# A nanobody against a helical surface of a bacterial phosphatase-domain protein

The binder covers a patch of helices and adjoining loops on a tyrosine specific protein phosphatases domain-containing protein from Eubacteriales. On this surface, leucines and alanines lie beside charged and polar side chains.

Target sequence: MPPIFASCRNTRPLLPDSWRFVRSDVPTAVSEEERRWMLERGLRTVVDLRQPQERRQKPCPLEEDARFVYRCMPVTGGSAVPACPQEVPLSYLRMADAQMERILDTIWNAEGGVLFFCSAGKDRTGVVSALLLRRAGRSREEILRDYMQSAENLREMLEAYARRTGADIRVITPQPEYMETFLDAAAGFPV

Starting nanobody (VHH) sequence: QVQLVESGGGLVQPGGSLRLSCAASGRIPSSVLMNWVRQPPGKGLEWVSGIFWRANYTVYADSVEGRFTIIRDNDKKMVYLQMTSLKTEDTAVYYCAKDNGEYFMTVEGVDSEGQGTQVTVSS

Predicted complex (target, then binder):
């Protein structure tokens, strides 16, 4: 059985053959079978990257399950849609601060596996994922490949969002140049 | 709290060059965008350029791209604006400002309380 939550579109492990780092969009429903599956694999730590108001509007039920260690660690910025494609890397660079260092250290040093997510699991989660992969010594190509999986996983949702809101599909869809620009500009992060 | 002091303005001829300085005091957050904005005579503020304090990324308004260069010196806590090929339209009071955490590449995205430095481009 795939480890995908029925309520999610963008759940996957970062590393081959490992449940140490599992990225996702927000799980809004998690069945007892899905919870047992996580516990059997040691996936007991949950890191919610969203702002408090996002958590209140779209709760993750794992927050109320005492079998999991639930940590609310909001990424700085990243909850608003950038105005144009040129601002996407600016939005990612805003995230690269002391709070991001704490998030990375928490996920890296957790005992067992960590599930981490934002709303769609593409931007805030994408930046966290890229930085974890870089710390793990993975190549730029591997980082870009992982980042770009969100474009396919979320394609229908992003297209529907763009139709409903008028948002620029290129801004809201992962593009290789957004992550490449971030990685180049943030090469010295963390300090 | 970061305090910013602008200097280096003056009178130059069209086509000339000038380098503005912004001296920062206090602790500058690593993820902050440092900006130049300007106020032409009788007009509102315009955003000019930005640079991340601890990242290799710069952004420019269309009207100055290719002519102005924003530069930082982290050790000296300085931000510079190197202006070349100056035009009469560049006449303004120039302000240095940090971002306010909300917007990019716009005056709504900066906190500016400095006195500024006057640049006058005139024959």

All structures here are computed, and each outcome is an assessment of a predicted interface rather than a measurement. Numbering is sequential along each chain and follows no antibody scheme.

At the start, binder residues F52, A55, Y57, V59, F104 and M105 gather around target L90 and L93. The backbone of binder N56 hydrogen-bonds to that of target A185, while binder S31, D99 and F104 meet target R94. Each mutant is made from, and compared with, the best design so far, called the reference.

## The leucine patch and its rim

The first mutant carries F52→L, replacing a binder ring that rests against target L90 and L93. It ranks far worse than the starting design, and no reliable pose emerges. Leucine is still hydrophobic, so the size or flat shape of the ring probably matters.

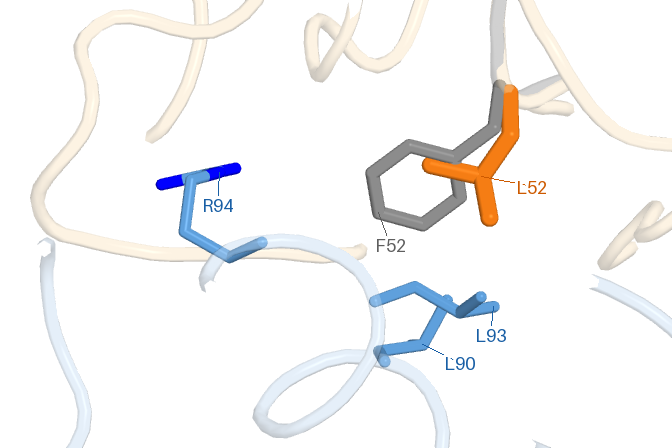
F52→L is overlaid on the reference pose beside target L90, L93 and R94, with the old side chain gray, the new one orange and target residues blue. In every panel, a dashed line is a polar contact in that particular model; the discussion ignores those that don't recur across predictions.

The edit F52→D puts a short acid in place of the same ring on target L90 and L93. It is predicted to weaken binding greatly. The binder cannot be placed with confidence, plausibly because a carboxylate is costly to bury against leucines.

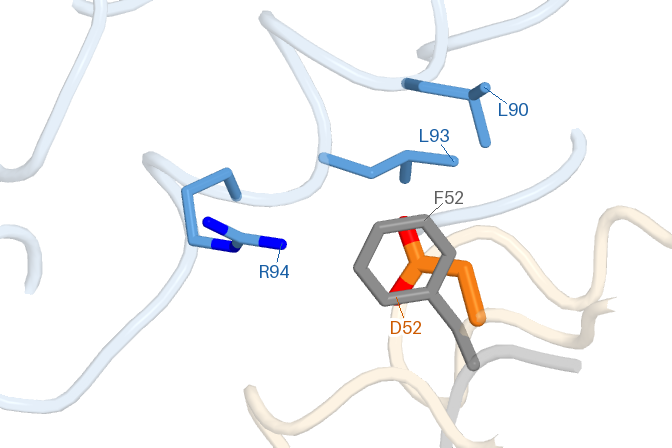
F52→D is shown on the reference pose with target L90, L93 and R94.

S30→D and L33→H together alter binder residues that only graze the target, S30 at A96 and D97, and L33 at R94. This mutant is a much poorer predicted binder, with no dependable pose. The new acid may repel target D97, or histidine may be too polar for position 33, but the effects cannot be separated.

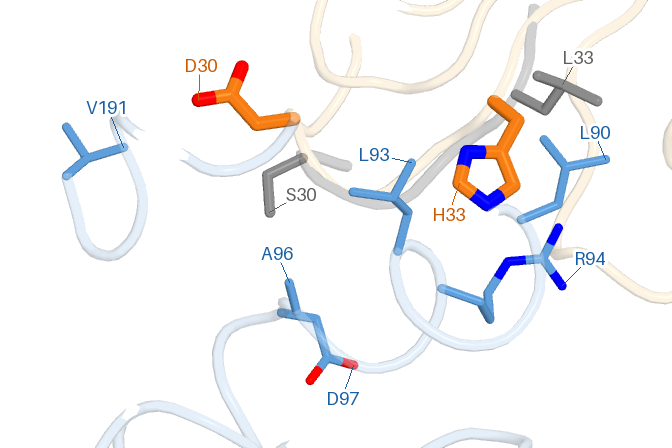
S30→D and L33→H are overlaid on the reference pose near target L90, R94, A96 and D97.

Binder Y57 spans target L90, L93, T181 and A185, and Y57→N exchanges it for a small amide. The mutant ranks far worse, and its position on the target is uncertain. Asparagine probably lacks the reach and nonpolar surface to bridge these two helical segments.

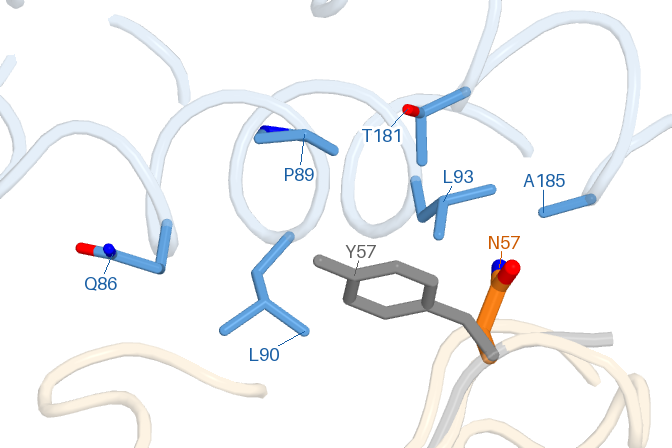
Y57→N appears on the reference pose among target L90, L93, T181 and A185.

The next mutant combines S31→P with F52→G. Binder S31 touches target R94 and D97 and hydrogen-bonds to R94 through its own backbone, while F52 covers target L90 and L93. The pair is predicted to be severely damaging and yields no trustworthy pose. Given the other edits at position 52, losing the ring could be enough, so the effect of proline remains unknown.

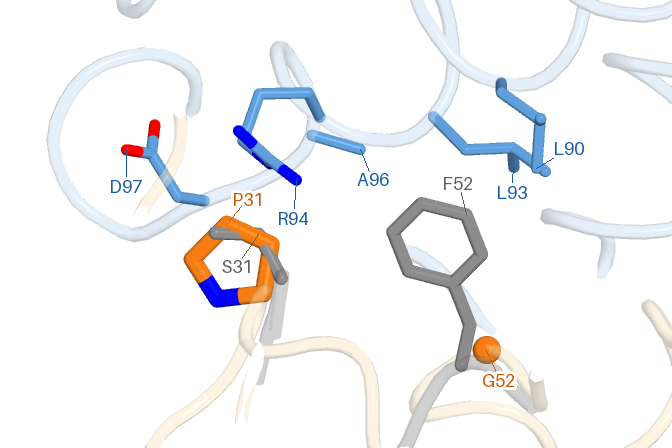
S31→P and F52→G are laid onto the reference pose beside target L90, L93, R94 and D97.

## Target R94 and the neighbouring helical faces

D99→Y replaces the binder aspartate that forms a salt bridge with target R94. The result is a poorer predicted binder, whose contacts cannot be assigned reliably. A neutral tyrosine cannot balance the charge of arginine, which may explain the decline, although its bulk could also contribute.

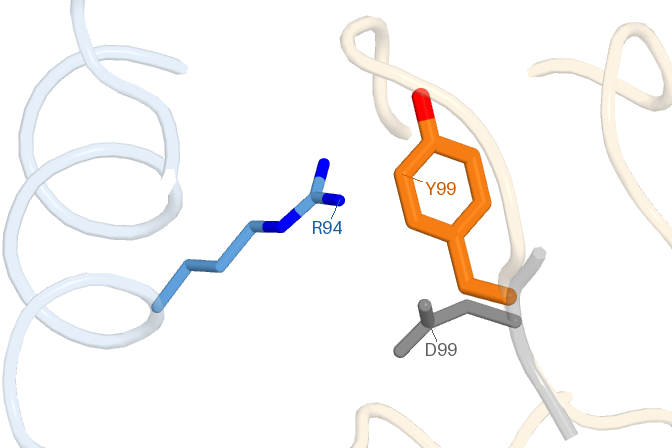
D99→Y is shown with target R94.

L33→F enlarges a binder residue that brushes target R94, and the accompanying V110→L alters one with no persistent target contact. Together they are predicted to be tolerated, ranking about level with the starting design, which remains the reference. F33 reaches target L90, while binder S31 stops packing against target R94, and the two changes may offset each other. L110 gains no consistent contact.

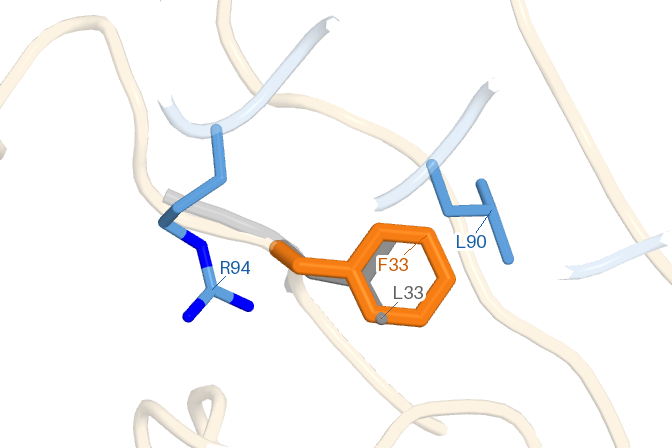
L33→F is shown beside target L90 and R94.

With Y57→R, a long, charged side chain replaces the binder ring lying across target L90, L93, T181 and A185. Predicted binding weakens sharply, and the complex has no well-defined pose. Taken with the asparagine mutant, this suggests that length alone is insufficient and that this largely nonpolar site suits a broad, uncharged ring.

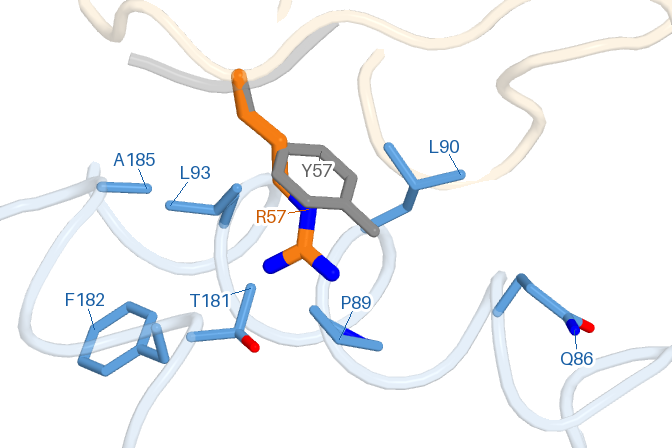
Y57→R is overlaid on the reference pose near target L90, L93, T181 and A185.

## The surface around target L93 and A96

P29→E changes a binder residue with no stable target contact, and in the same mutant A55→L extends a methyl group that touches target L93. The mutant is a better predicted binder and becomes the reference, carrying both edits forward. L55 meets target A186 as well as L93, whereas E29 finds no lasting partner. The backbone of binder S31 loses its hydrogen bond to target R94. Fuller nonpolar packing by leucine is a plausible reason for the gain, though this mutant does not isolate it.

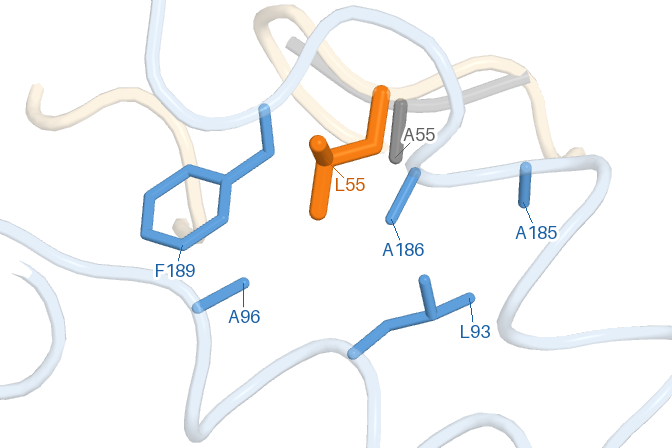
A55→L is shown among target L93, A96, A185, A186 and F189.

In this reference, binder S31 lies against target R94 and D97 and hydrogen-bonds to the R94 backbone. The edit S31→G removes its side chain. This mutant ranks better and is adopted as the reference. G31 only skims target L93, R94 and A96, but other binder residues gain contacts: S30 hydrogen-bonds to the backbone of target A96, L55 reaches A96, and the Y103 backbone bonds to target R94. Binder M105 loses contact with target Q86. Small, flexible glycine may let the surrounding loops settle more closely.

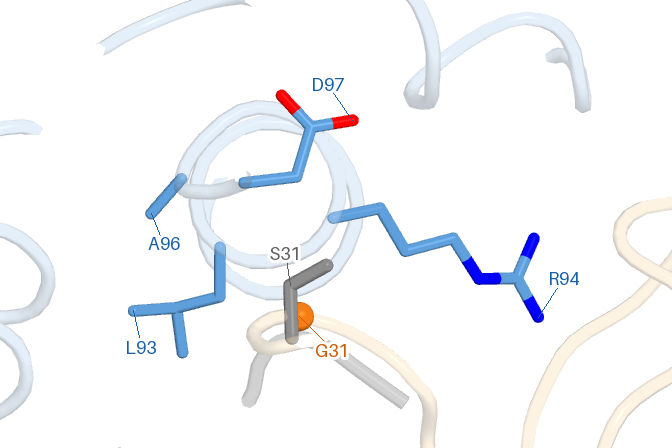
S31→G is shown beside target L93, R94, A96 and D97.

## The binder loops along target E87 to D97

Binder G101, in CDR3, hydrogen-bonds through its backbone to target R94, and G101→L gives it a branched side chain. The edit is predicted to be highly damaging. L101 rests against R94, but the backbone bonds from binder positions 101 and 103 disappear, as does the contact of binder F104 with target A80. Glycine probably allows a loop shape that a side chain disturbs.

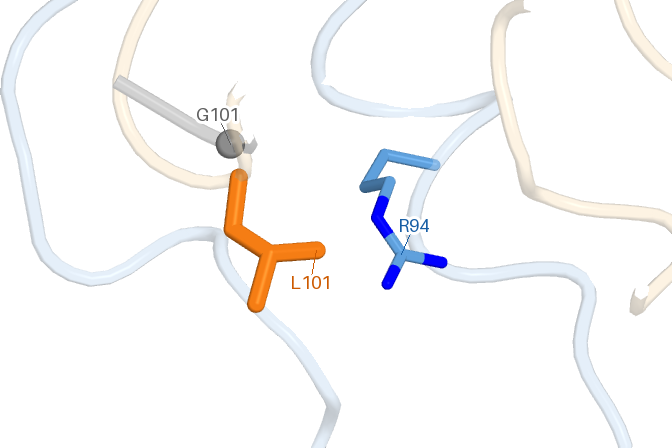
G101→L is shown next to target R94.

S30→R replaces the binder serine bonded to the backbone of target A96, while G31→S restores serine where glycine lightly touches target L93, R94 and A96. The combination ranks worse. R30 lies against target F189, S31 packs against and hydrogen-bonds to target R94, and binder D99 adds packing on R94. However, binder L55 leaves target A96, N56 loses its packing on target A185, and G101 loses its bond to target R94. Undoing the favorable glycine edit may account for the decline, leaving the role of R30 unresolved.

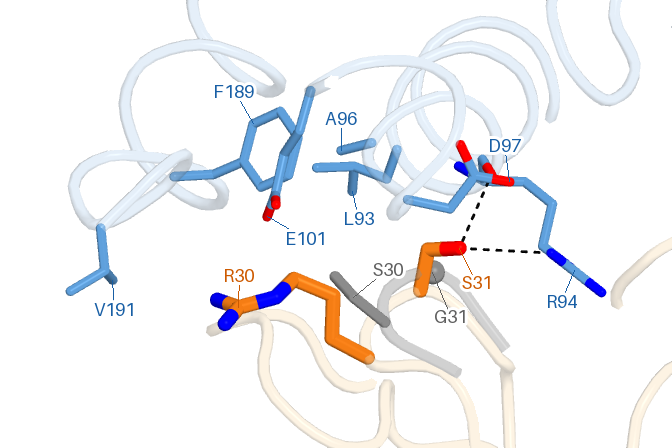
S30→R and G31→S are shown with target R94, A96, D97 and F189.

The ring of binder F104 contacts target A80, E87, L90, S91 and R94, and F104→R substitutes a positively charged side chain. This mutant is a far poorer predicted binder. R104 forms a salt bridge with target E87 but gives up the ring's packing. Binder G31 and M105 gain backbone bonds to target R94 and E87, respectively, and Y103 meets target L90. Meanwhile, binder S30 and L55 lose their contacts with target A96, and G101 its bond to target R94. The charge pair apparently cannot repay the loss of broad aromatic packing and the accompanying rearrangement.

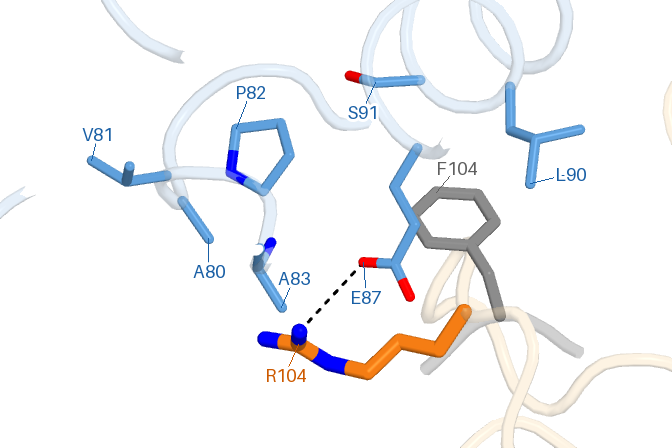
F104→R is shown among target A80, E87, L90 and S91.

## From the target's C-terminal segment to the leucines

L55→A shortens the binder leucine touching target L93, A96 and A186, with E29 and G31 left in place. It is predicted to weaken binding substantially. A55 contacts target A185 instead, and binder N56 loses its packing there. Binder Y103 also loses its bond to target R94, and F104 its contact with target A80. This reversal isolates the value of L55 in the reference, where its bulk seems to help seat the whole binder.

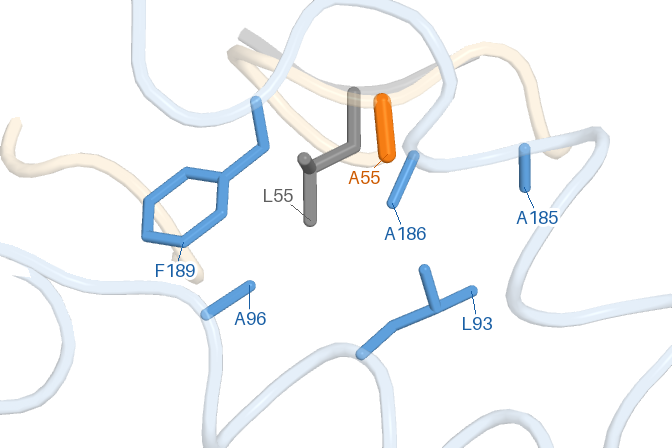
L55→A is shown beside target L93, A96, A185 and A186.

S30→F and G101→S alter binder residues that hydrogen-bond to target A96 and R94, respectively. The mutant ranks far below the reference. F30 trades the hydrogen bond for packing against target F189 and P190, while S101 keeps the backbone bond to R94. Binder L55 parts from target A96 and, as with G101→L, the Y103 bond to target R94 and the F104 contact with target A80 vanish. Even a small side chain at position 101 may disturb CDR3, but either edit could be responsible.

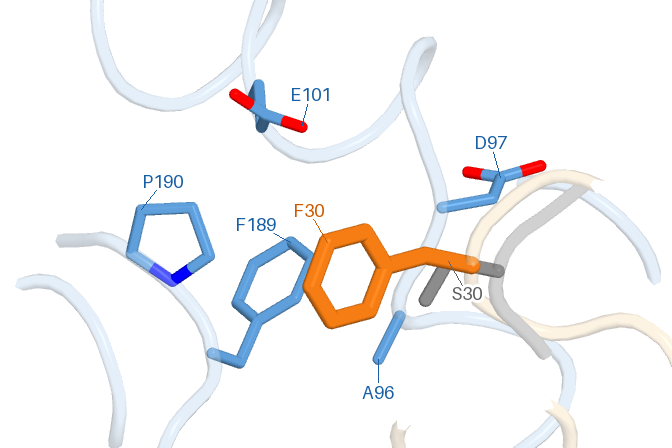
S30→F is shown near target A96, D97, F189 and P190.

Binder F52 now lies against target R94 as well as L90 and L93, and F52→E replaces it with an acid. The edit is predicted to be very damaging, and no reliable pose is found. Glutamate could in principle pair with arginine, but any such attraction probably falls short of replacing the ring's cover over the leucines.

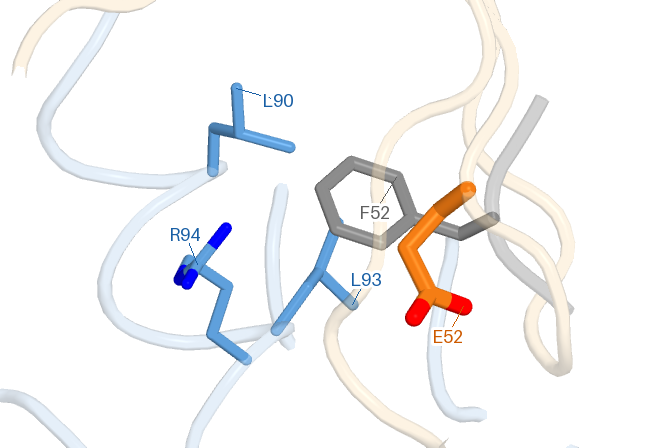
F52→E is shown with target L90, L93 and R94.

F52→D, this time in the reference containing E29, G31 and L55, puts the shorter acid in place of the ring on target L90, L93 and R94. It again gives a much poorer predicted binder of uncertain placement. The gains elsewhere do not appear to reduce the need for the ring.

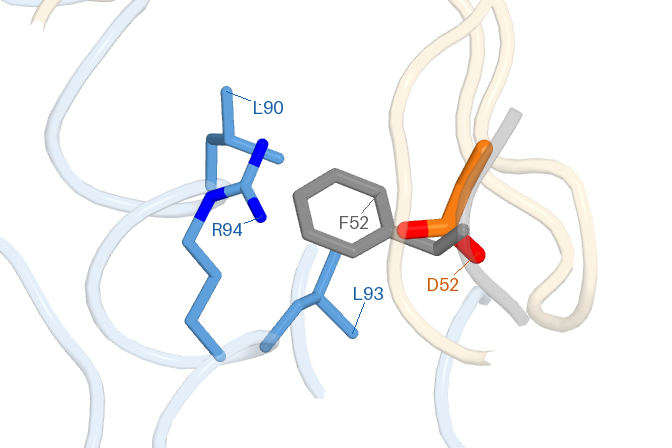
F52→D is shown beside target L90, L93 and R94.

## The whole interface

The best design carries P29→E, S31→G and A55→L. It ranks far better than the starting nanobody, and its interface is predicted with confidence.

Final sequence: QVQLVESGGGLVQPGGSLRLSCAASGRIESGVLMNWVRQPPGKGLEWVSGIFWRLNYTVYADSVEGRFTIIRDNDKKMVYLQMTSLKTEDTAVYYCAKDNGEYFMTVEGVDSEGQGTQVTVSS

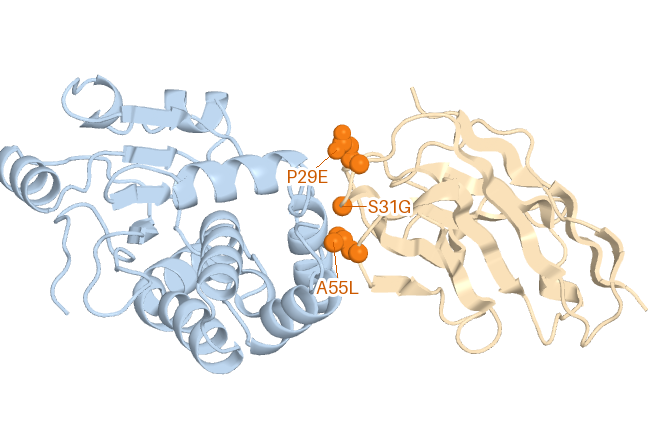
The final complex is shown with the target pale blue, the binder pale orange and the side chains that differ from the start as orange spheres.

The predictions favor a binder that covers target L90 and L93 with large, uncharged side chains. Aromatic rings at binder positions 52, 57 and 104 carry this packing, and leucine at 55 extends it to target A96 and A186. Binder N56 adds a backbone bond to target A185, and V59 and M105 touch target L90, though these positions are untested.

Around target R94, the favored arrangement is an aspartate at binder position 99 for the salt bridge, with backbone hydrogen bonds from G101 and Y103. Small residues suit the nearby loop positions: glycine at 31 and 101, and serine at 30 for its bond to the target A96 backbone. The case for S30 is less certain, since it is only edited alongside other residues, and E29 has no demonstrated benefit of its own.

The predictions argue against shrinking binder residues 52, 55 or 57, adding bulk at 101, or exchanging an interface ring at 52, 57 or 104 for a charged side chain, even where the target offers an opposite charge nearby.